Designing a minibinder against the regulatory protein RecX

The target is RecX from Eubacterium, possibly a single domain of it: MNEKETKDLEDFLSNPNESFETFKKKFEIDDELEPFHVYASEVIARKRAKAKEEGKNYRFYNSNQIFIRANIKERYGYKLLERKDQLGNKRDIVFRIAYAAGFSVQEVNRALKCAGFSPLYIKDKRDAFLYYCFKTRINSFDVDDLDEKLIENGFAPLDTVGKDM

The starting design is a minibinder of 74 residues: MSEEEIRRRKKILSKFAKHGFNPDDSSLEDMIERYAEIILDSNPDMTVAEARAYAYRQEEFLAELKAEEKAARQ

The predicted pose of the binder on its target:
Amino acid sequence: MNEKETKDLEDFLSNPNESFETFKKKFEIDDELEPFHVYASEVIARKRAKAKEEGKNYRFYNSNQIFIRANIKERYGYKLLERKDQLGNKRDIVFRIAYAAGFSVQEVNRALKCAGFSPLYIKDKRDAFLYYCFKTRINSFDVDDLDEKLIENGFAPLDTVGKDM
Amino acid sequence: MSEEEIRRRKKILSKFAKHGFNPDDSSLEDMIERYAEIILDSNPDMTVAEARAYAYRQEEFLAELKAEEKAARQ
């Protein structure tokens, strides 16, 4: 937030008749994170719509294609994107979907928060390497490739869901 | 053939399998068209025309890959 924006914020808060709800709207403050399945579906739908508008390969963002790249069985994948609380404690499943769906690092970190997990922490070596992989991937959205990079660099591959994988 | 190229070919065959395509049971033309679809699945910014053009330029490579798979199963 720059100095001008800080001053505007301070001026707004000096007005005793302004509500917190008006404050949140004016400064675009979110007070609640949406559930993971809602956020992830919204990101995917937005990317698909943008690709279609630009005359690009919007089918890349079809859910079945994402699940193939993520190595997630279709039935389980649809539960993850359509129903609340289907992730359990499986933080790495967020990475599977995010990598396969072409999420930016910002979208990955928000998806983690929406699911109740910590964002990527650059002082954790595995998280730092994942950050690097999301920032620098070149025409690779297949989780098999991400797992290979993890193993080659001495890290555990992404966790699975056992029979759902 | 180098270790890197062997690994690349195995990854391509794995992608055909993940997409439910068996090169032994299909024509070379069908394999080229499926390869274009696989390329599109890995390249969200590529057009259909670009992917098909690239896949058709790979005809000799895909023919070799198809023949190698057939020989390996015999």

The site on RecX includes an acidic patch (D142, D144, D145, E148), a stretch carrying Q65, I68, R69 and N71, and aromatic residues (F60, Y61, F141) near K56 and N57. The starting binder meets the acids and I68 with helix 1, and the region around N57 with the end of helix 2 and the following loop. Here, residues named with numbers below 50 are the binder's, and those above are the target's.

All structures are models, and whether an edit strengthens, weakens or maintains binding is computed, not measured. Each step edits the current lead, the best design so far.

Step 1 applies K10->R + S14->R to the starting design, where neither helix 1 residue has a lasting contact with RecX. The result is a better predicted binder and becomes the current lead. R10 still makes no steady contact, but R14 lies against target D144 and forms a salt bridge with it. A long, positive side chain reaching an acid that serine could not is the likely gain, though the edits are not tested separately.

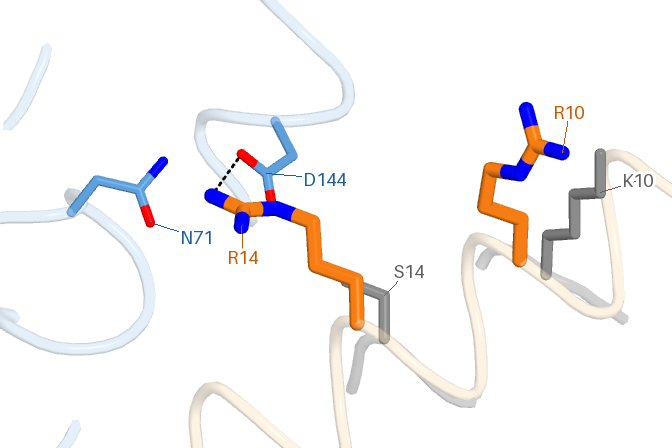
K10->R + S14->R near target N71 and D144, with old side chains in gray, new ones in orange and target residues in blue. The close-ups each come from a single predicted structure, whose polar contacts are dashed; some don't hold up in repeat predictions, and the text doesn't count them.

Step 2 is R14->A + K15->Y. R14 holds the salt bridge to target D144, while K15 only grazes D142 and D145. Predicted binding is much weaker. A14 loses touch with the target, and Y15 is as marginal as the lysine was. Removing a salt bridge and two positive charges beside an acidic patch probably accounts for the drop.

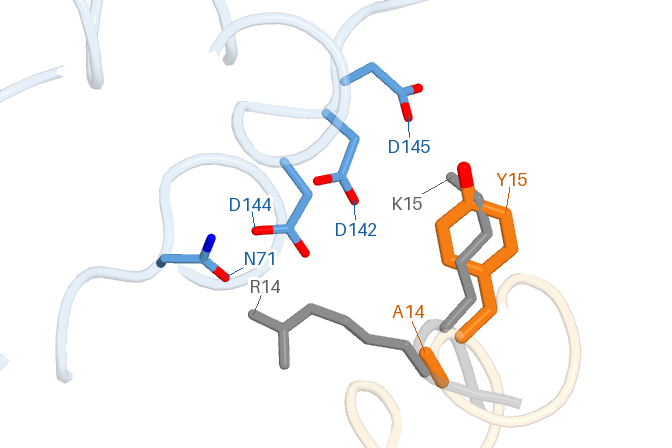
R14->A + K15->Y with target N71, D142, D144 and D145.

Step 3 tries K18->R + L40->F. K18 rests on target I68, hydrogen bonds to its backbone and to N71, and pairs with D142 and D144. L40 lies against target N57 and bonds to it through the main chain. This variant is a far poorer predicted binder. It cannot be placed reliably on RecX, so there are no new contacts to read. The charge is unchanged, suggesting trouble with the size or shape of one or both replacements.

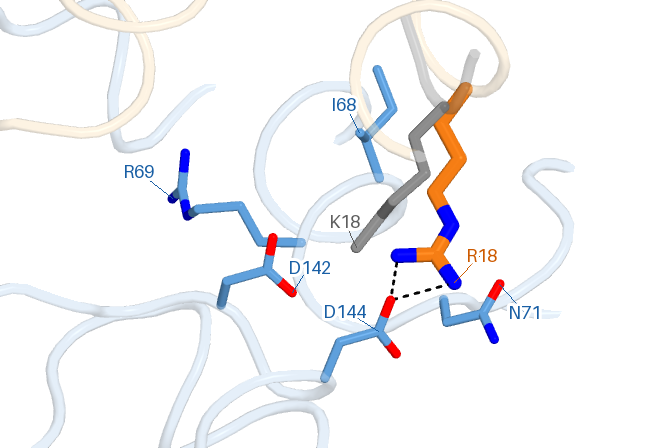
K18->R with target I68, R69, N71, D142 and D144.

Step 4 combines K18->I + L40->H + N43->S. K18 and L40 have the contacts just described, and loop residue N43 brushes target N57, F60 and N139. These edits are expected to hurt badly, and again no dependable complex emerges. Isoleucine cannot supply lysine's salt bridges, which may matter when nothing else takes them over, but any of the three edits could contribute.

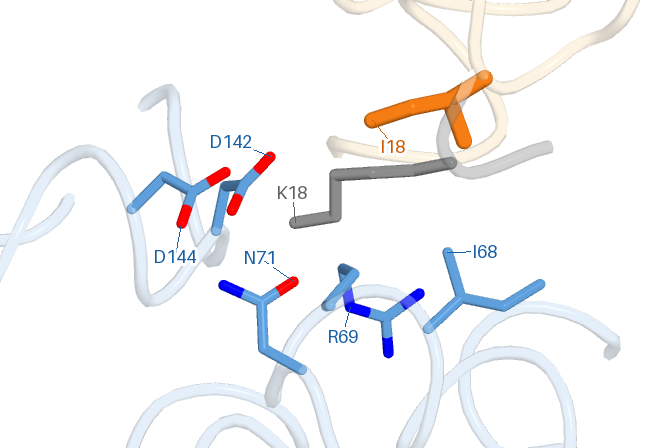
K18->I with target I68, R69, N71, D142 and D144.

Step 5 is D41->N + P44->Y. D41, in helix 2, touches target Q65 and holds R69 by a salt bridge and a main-chain hydrogen bond. P44, in the loop, sits on target F60 and F141 and bonds backbone to backbone with N57. The variant is expected to be a much weaker binder. N41 gains a hydrogen bond to Q65 but loses the salt bridge, while Y44 keeps the aromatic contacts but loses the bond to N57. Proline's rigid ring may shape the loop for that bond.

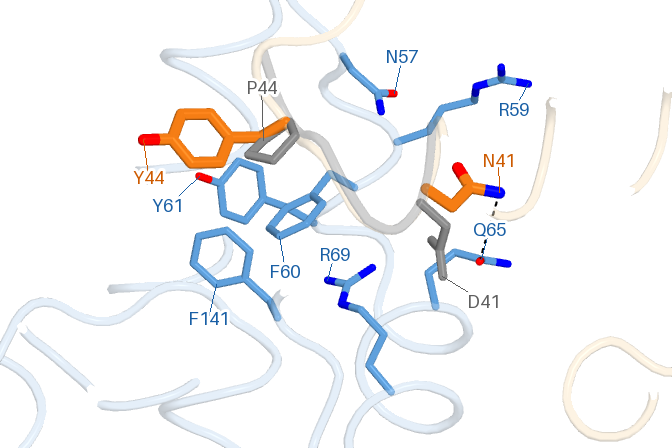
D41->N + P44->Y among target N57, F60, Q65, R69 and F141.

Step 6 makes K11->R + R14->Y + L40->M. In helix 1, K11 pairs with target E148 and R14 with D144, while L40 contacts N57. Predicted binding falls sharply, with no trustworthy placement of the binder. Losing the R14 salt bridge is a plausible cause, as in step 2, although the other edits cannot be cleared.

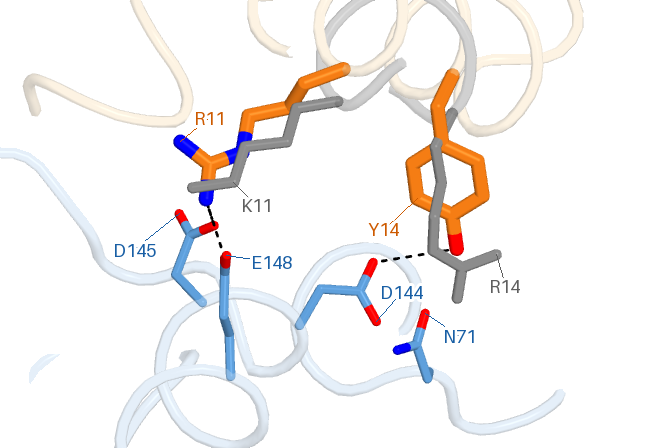
K11->R + R14->Y with target N71, D144, D145 and E148.

Step 7 is S2->T + M46->A. S2, near the binder's N terminus, has no steady contact, and loop residue M46 just grazes target N57. The pair is expected to help, and it joins R10 and R14 in the current lead. T2 and A46 touch the target no more than their predecessors did, so the contacts do not explain the gain.

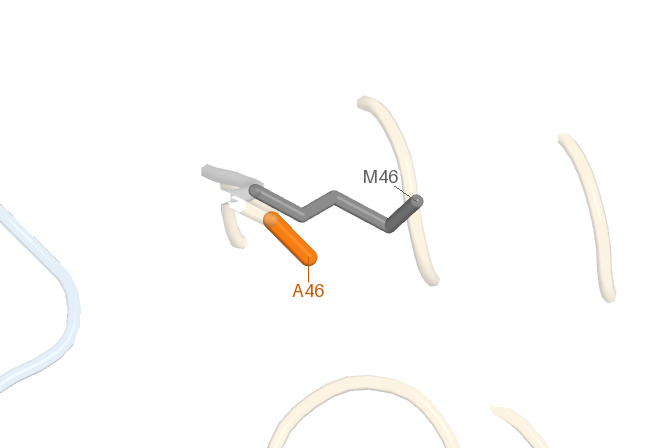
M46->A, with no target residue near enough to draw.

Step 8 tries K15->N + S42->N. In the current lead, K15 forms a salt bridge with target D142, and S42 in helix 2 lightly touches F60, R69 and F141. This is a poorer predicted binder. N42 now leans on R69, but N15 only skims D142, and R14 trades a hydrogen bond to target N71 for a salt bridge with D145. The added packing apparently fails to repay the lost polar contacts.

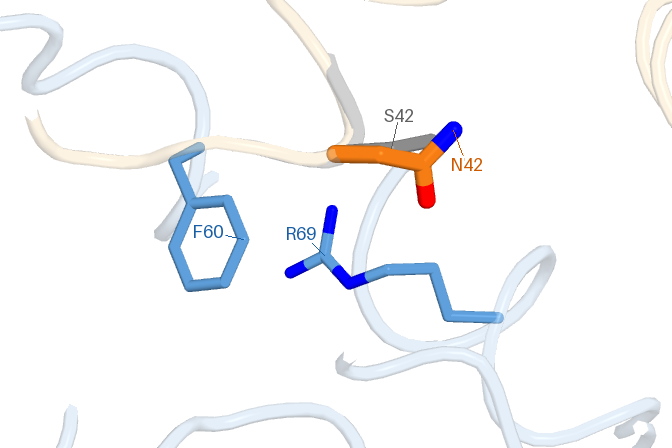
S42->N beside target F60 and R69.

Step 9 is K11->R + S42->N. K11 pairs with target D145 and E148, and S42 has the same light contacts. Predicted binding is weaker. R11 keeps both salt bridges and adds packing against D145, N42 brushes more of the target, and K15 gains a bridge to D145. R14 again loses its bond to N71, but otherwise the contacts offer little explanation.

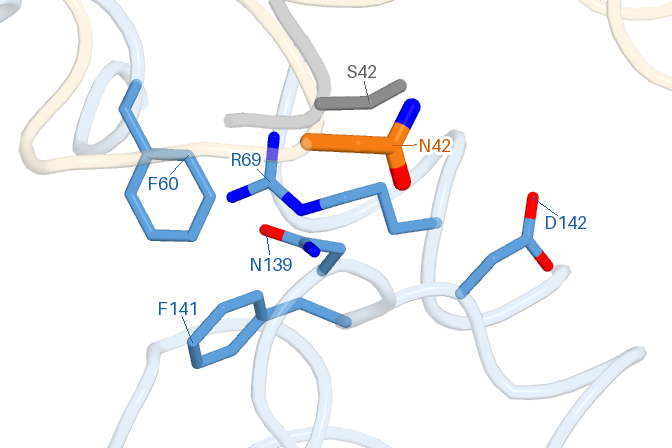
S42->N with target F60, R69, N139, F141 and D142.

Step 10 pairs H19->R + S42->N. H19, in helix 1, rests against target I68, and S42 lies near F60, R69 and F141. The edits are expected to hurt. Yet R19 keeps I68 and adds a salt bridge to D142, N42 bonds to the backbone of F141 and D142, and K15 reaches D145. Meanwhile R14 loses its bond to N71 and D41 its packing against Q65. New contacts may be costing more in disturbed neighbors than they return.

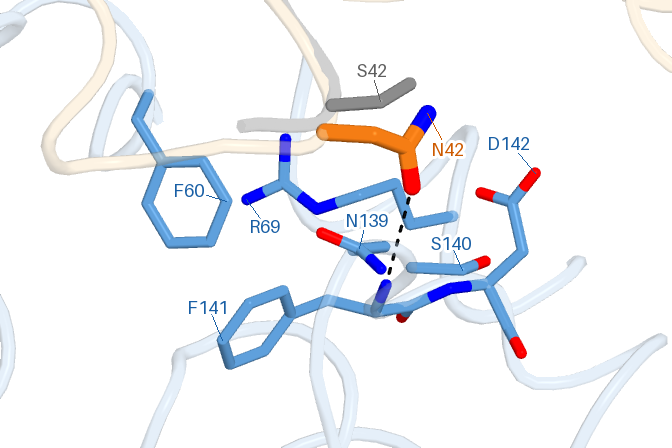
S42->N with target F60, R69 and N139 through D142.

Step 11 combines K15->M + K18->S + N43->Y. K15 pairs with target D142, K18 engages I68, N71, D142 and D144, and the N43 backbone bonds to N57. The variant is expected to be a stronger binder, and all three edits enter the current lead.

The binder shifts on the target. M15 lies against I68, S18 hydrogen bonds to Q65, and Y43 keeps the N57 bond while adding contact with F141. Binder K11 leaves D145 and E148 and takes over much of the old role of K18. Binder R7 and R8 now engage D144, although E4 also comes close to that like charge. The likely benefit is new nonpolar packing with the acids still paired, but no single edit can take the credit.

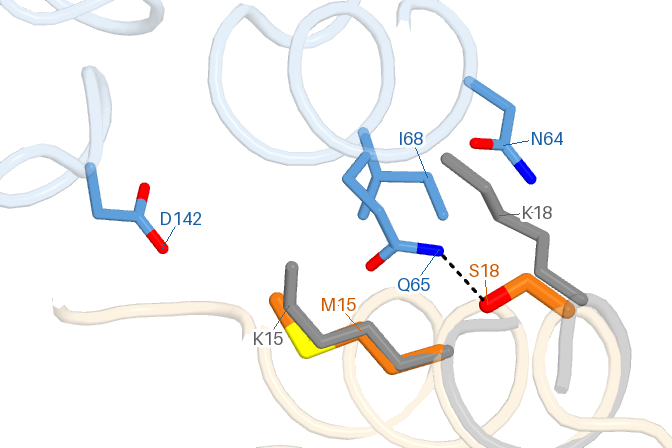
K15->M + K18->S near target N64, Q65, I68 and D142, with the earlier binder laid onto the variant's pose.

Step 12 is M15->N + S42->N. M15 covers target I68, and S42 still just reaches F60, R69 and F141. Predicted binding is far weaker, and the model finds no convincing arrangement. A short polar amide probably suits isoleucine less well than methionine does, and N42 has accompanied losses before.

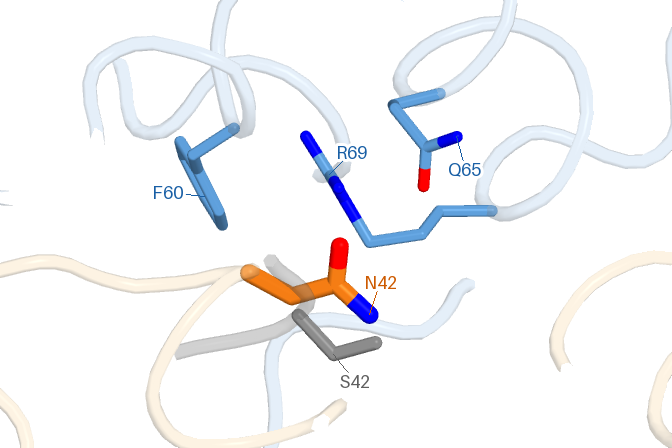
S42->N near target F60, Q65 and R69.

Step 13 makes K11->R + Y43->N. K11 now lies against target I68 and D142, hydrogen bonds to N71, and pairs with D142 and D144. Y43 contacts N57 and F141. The result is a much poorer predicted binder with no reliable pose. Arginine's broad head may fit badly where lysine's compact tip meets several partners, and asparagine lacks a ring to lay against F141.

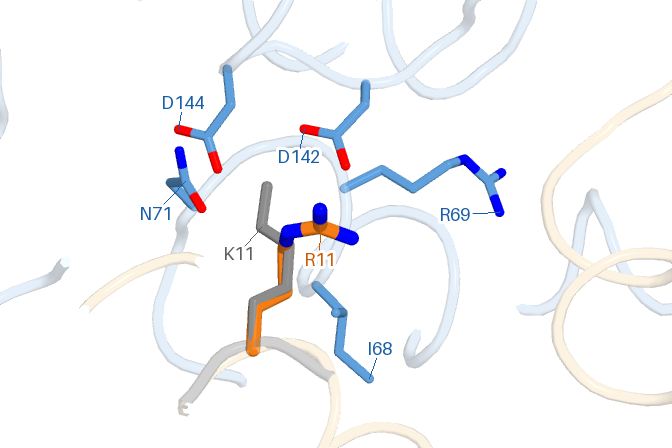
K11->R with target I68, N71, D142 and D144, the variant overlaid on the earlier design's pose.

Step 14 is K11->R + M31->V + Y43->N. K11 and Y43 start from the same contacts, while M31 in helix 2 has no steady target partner. The set is expected to hurt greatly. Placement is again uncertain, so the edit at 31 evidently does not rescue the other two.

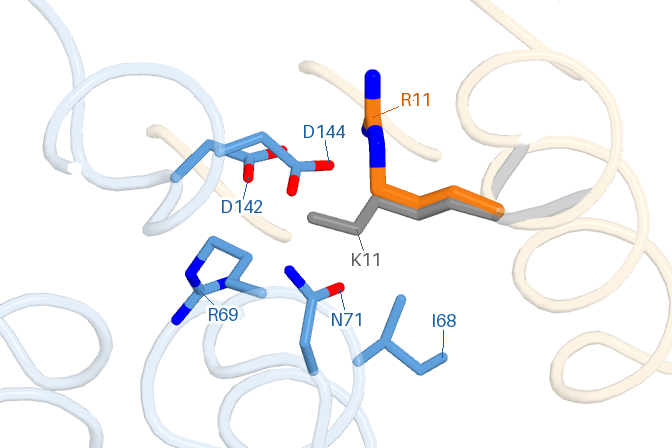
K11->R in this variant, laid onto the earlier pose beside target I68, N71, D142 and D144.

Step 15 applies K11->R + S42->N, the edits of step 9, with K11 now among target I68, N71, D142 and D144 and S42 still in light contact. Predicted binding is much weaker, and no pose can be trusted. The penalty is larger than in step 9, perhaps because position 11 has moved into a more demanding spot.

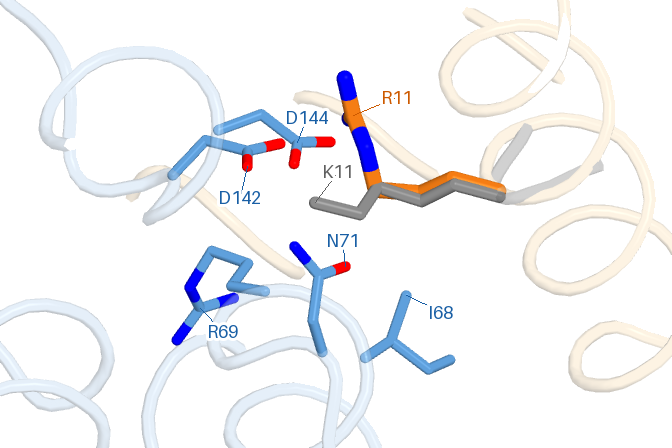
K11->R superimposed on the earlier design's pose, with target I68, R69, N71, D142 and D144.

Step 16 tries E4->K + R14->K + A46->L. E4, in helix 1, sits near the like-charged target D144. R14 rests on I68 and bonds to the I72 backbone, and the A46 backbone bonds to N57. This is expected to be a far weaker binder. K4 only grazes E148, K14 only grazes I68, and L46 has no steady contact. Binder R8 also loses its hold on D144 and E148. Any relief of repulsion seems outweighed by these losses.

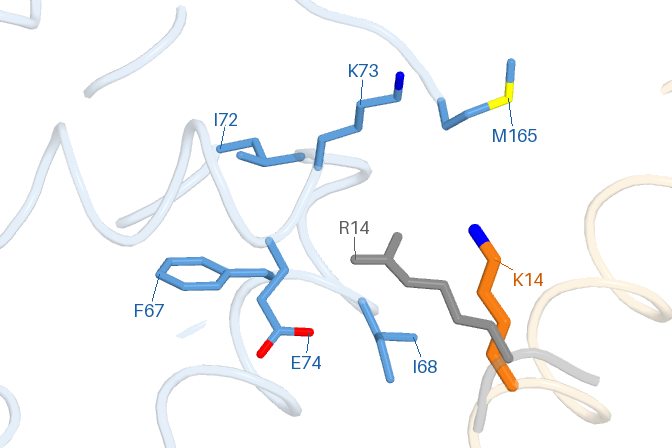
R14->K with target F67, I68, I72, K73 and E74.

Step 17 is S18->K + Y43->N, restoring two starting residues. S18 bonds to target Q65, and Y43 contacts N57 and F141. The variant is a far poorer predicted binder. The pose shifts, with K18 reclaiming I68, N71, D142 and D144 and K11 returning to D145 and E148. N43 makes only faint contact, and R7 and R8 lose their bonds to D144. Since M15 remains, it appears insufficient alone to hold the arrangement reached in step 11.

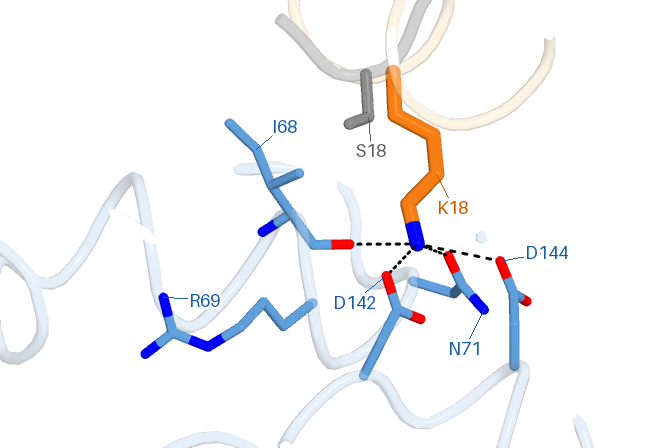
S18->K with target I68, N71, D142 and D144, the earlier binder laid onto the variant's pose.

Step 18 makes R7->H + R8->E in helix 1. R7 pairs with target D144, while R8 lies against D144, bonds to its backbone and pairs with D145 and E148. The edits are expected to hurt severely, and the binder has no dependable placement. Histidine is mostly neutral and glutamate is negative, so attraction to the acidic patch probably gives way to repulsion.

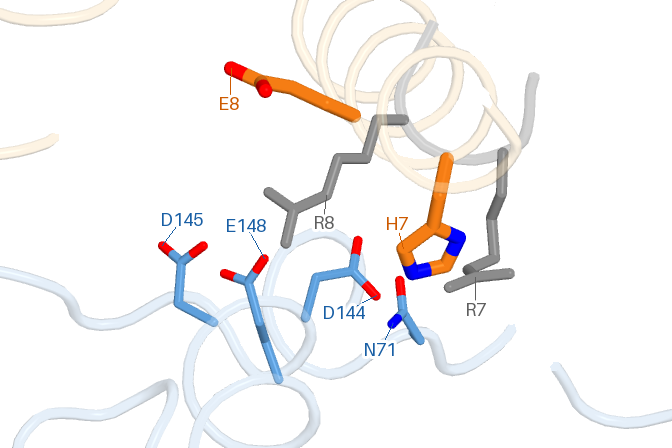
R7->H + R8->E with target N71, D144, D145 and E148, the variant laid onto the earlier design's pose.

The best design overall comes from step 11 and carries S2->T + K10->R + S14->R + K15->M + K18->S + N43->Y + M46->A. It is a far better predicted binder than the start, with a confidently modelled interface.

Its sequence is: MTEEEIRRRRKILRMFASHGFNPDDSSLEDMIERYAEIILDSYPDATVAEARAYAYRQEEFLAELKAEEKAARQ

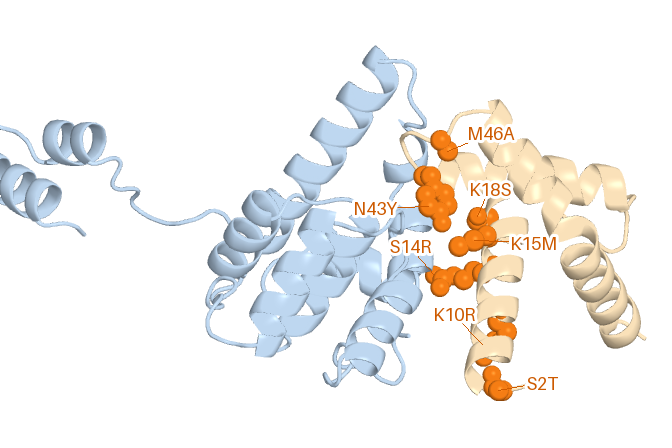
The whole final complex, with RecX in pale blue, the binder in pale orange and side chains that differ from the start as orange spheres.

Against this target, the predictions favor a helix that offers positive side chains to the acidic patch: arginines at binder positions 7 and 8 for D144, D145 and E148, and lysine at 11 for N71, D142 and D144. Further along, they favor the long side chains of R14 and M15 over target I68, with a small polar S18 beside Q65. At the other part of the interface, binder L40, Y43, P44 and A46 bond to target N57 through their backbones, and the rings of Y43 and P44 meet F141, with P44 also on F60. The acids D41 and D45 face target R69 and K56.

The predictions disfavor removing positive charge near the acids unless another residue takes over, and they caution against treating lysine and arginine as interchangeable. Asparagine at 42, replacing P44, and giving up M15 or Y43 all accompany weaker predicted binding. Each was tried only alongside other edits, so these are patterns to avoid rather than isolated effects.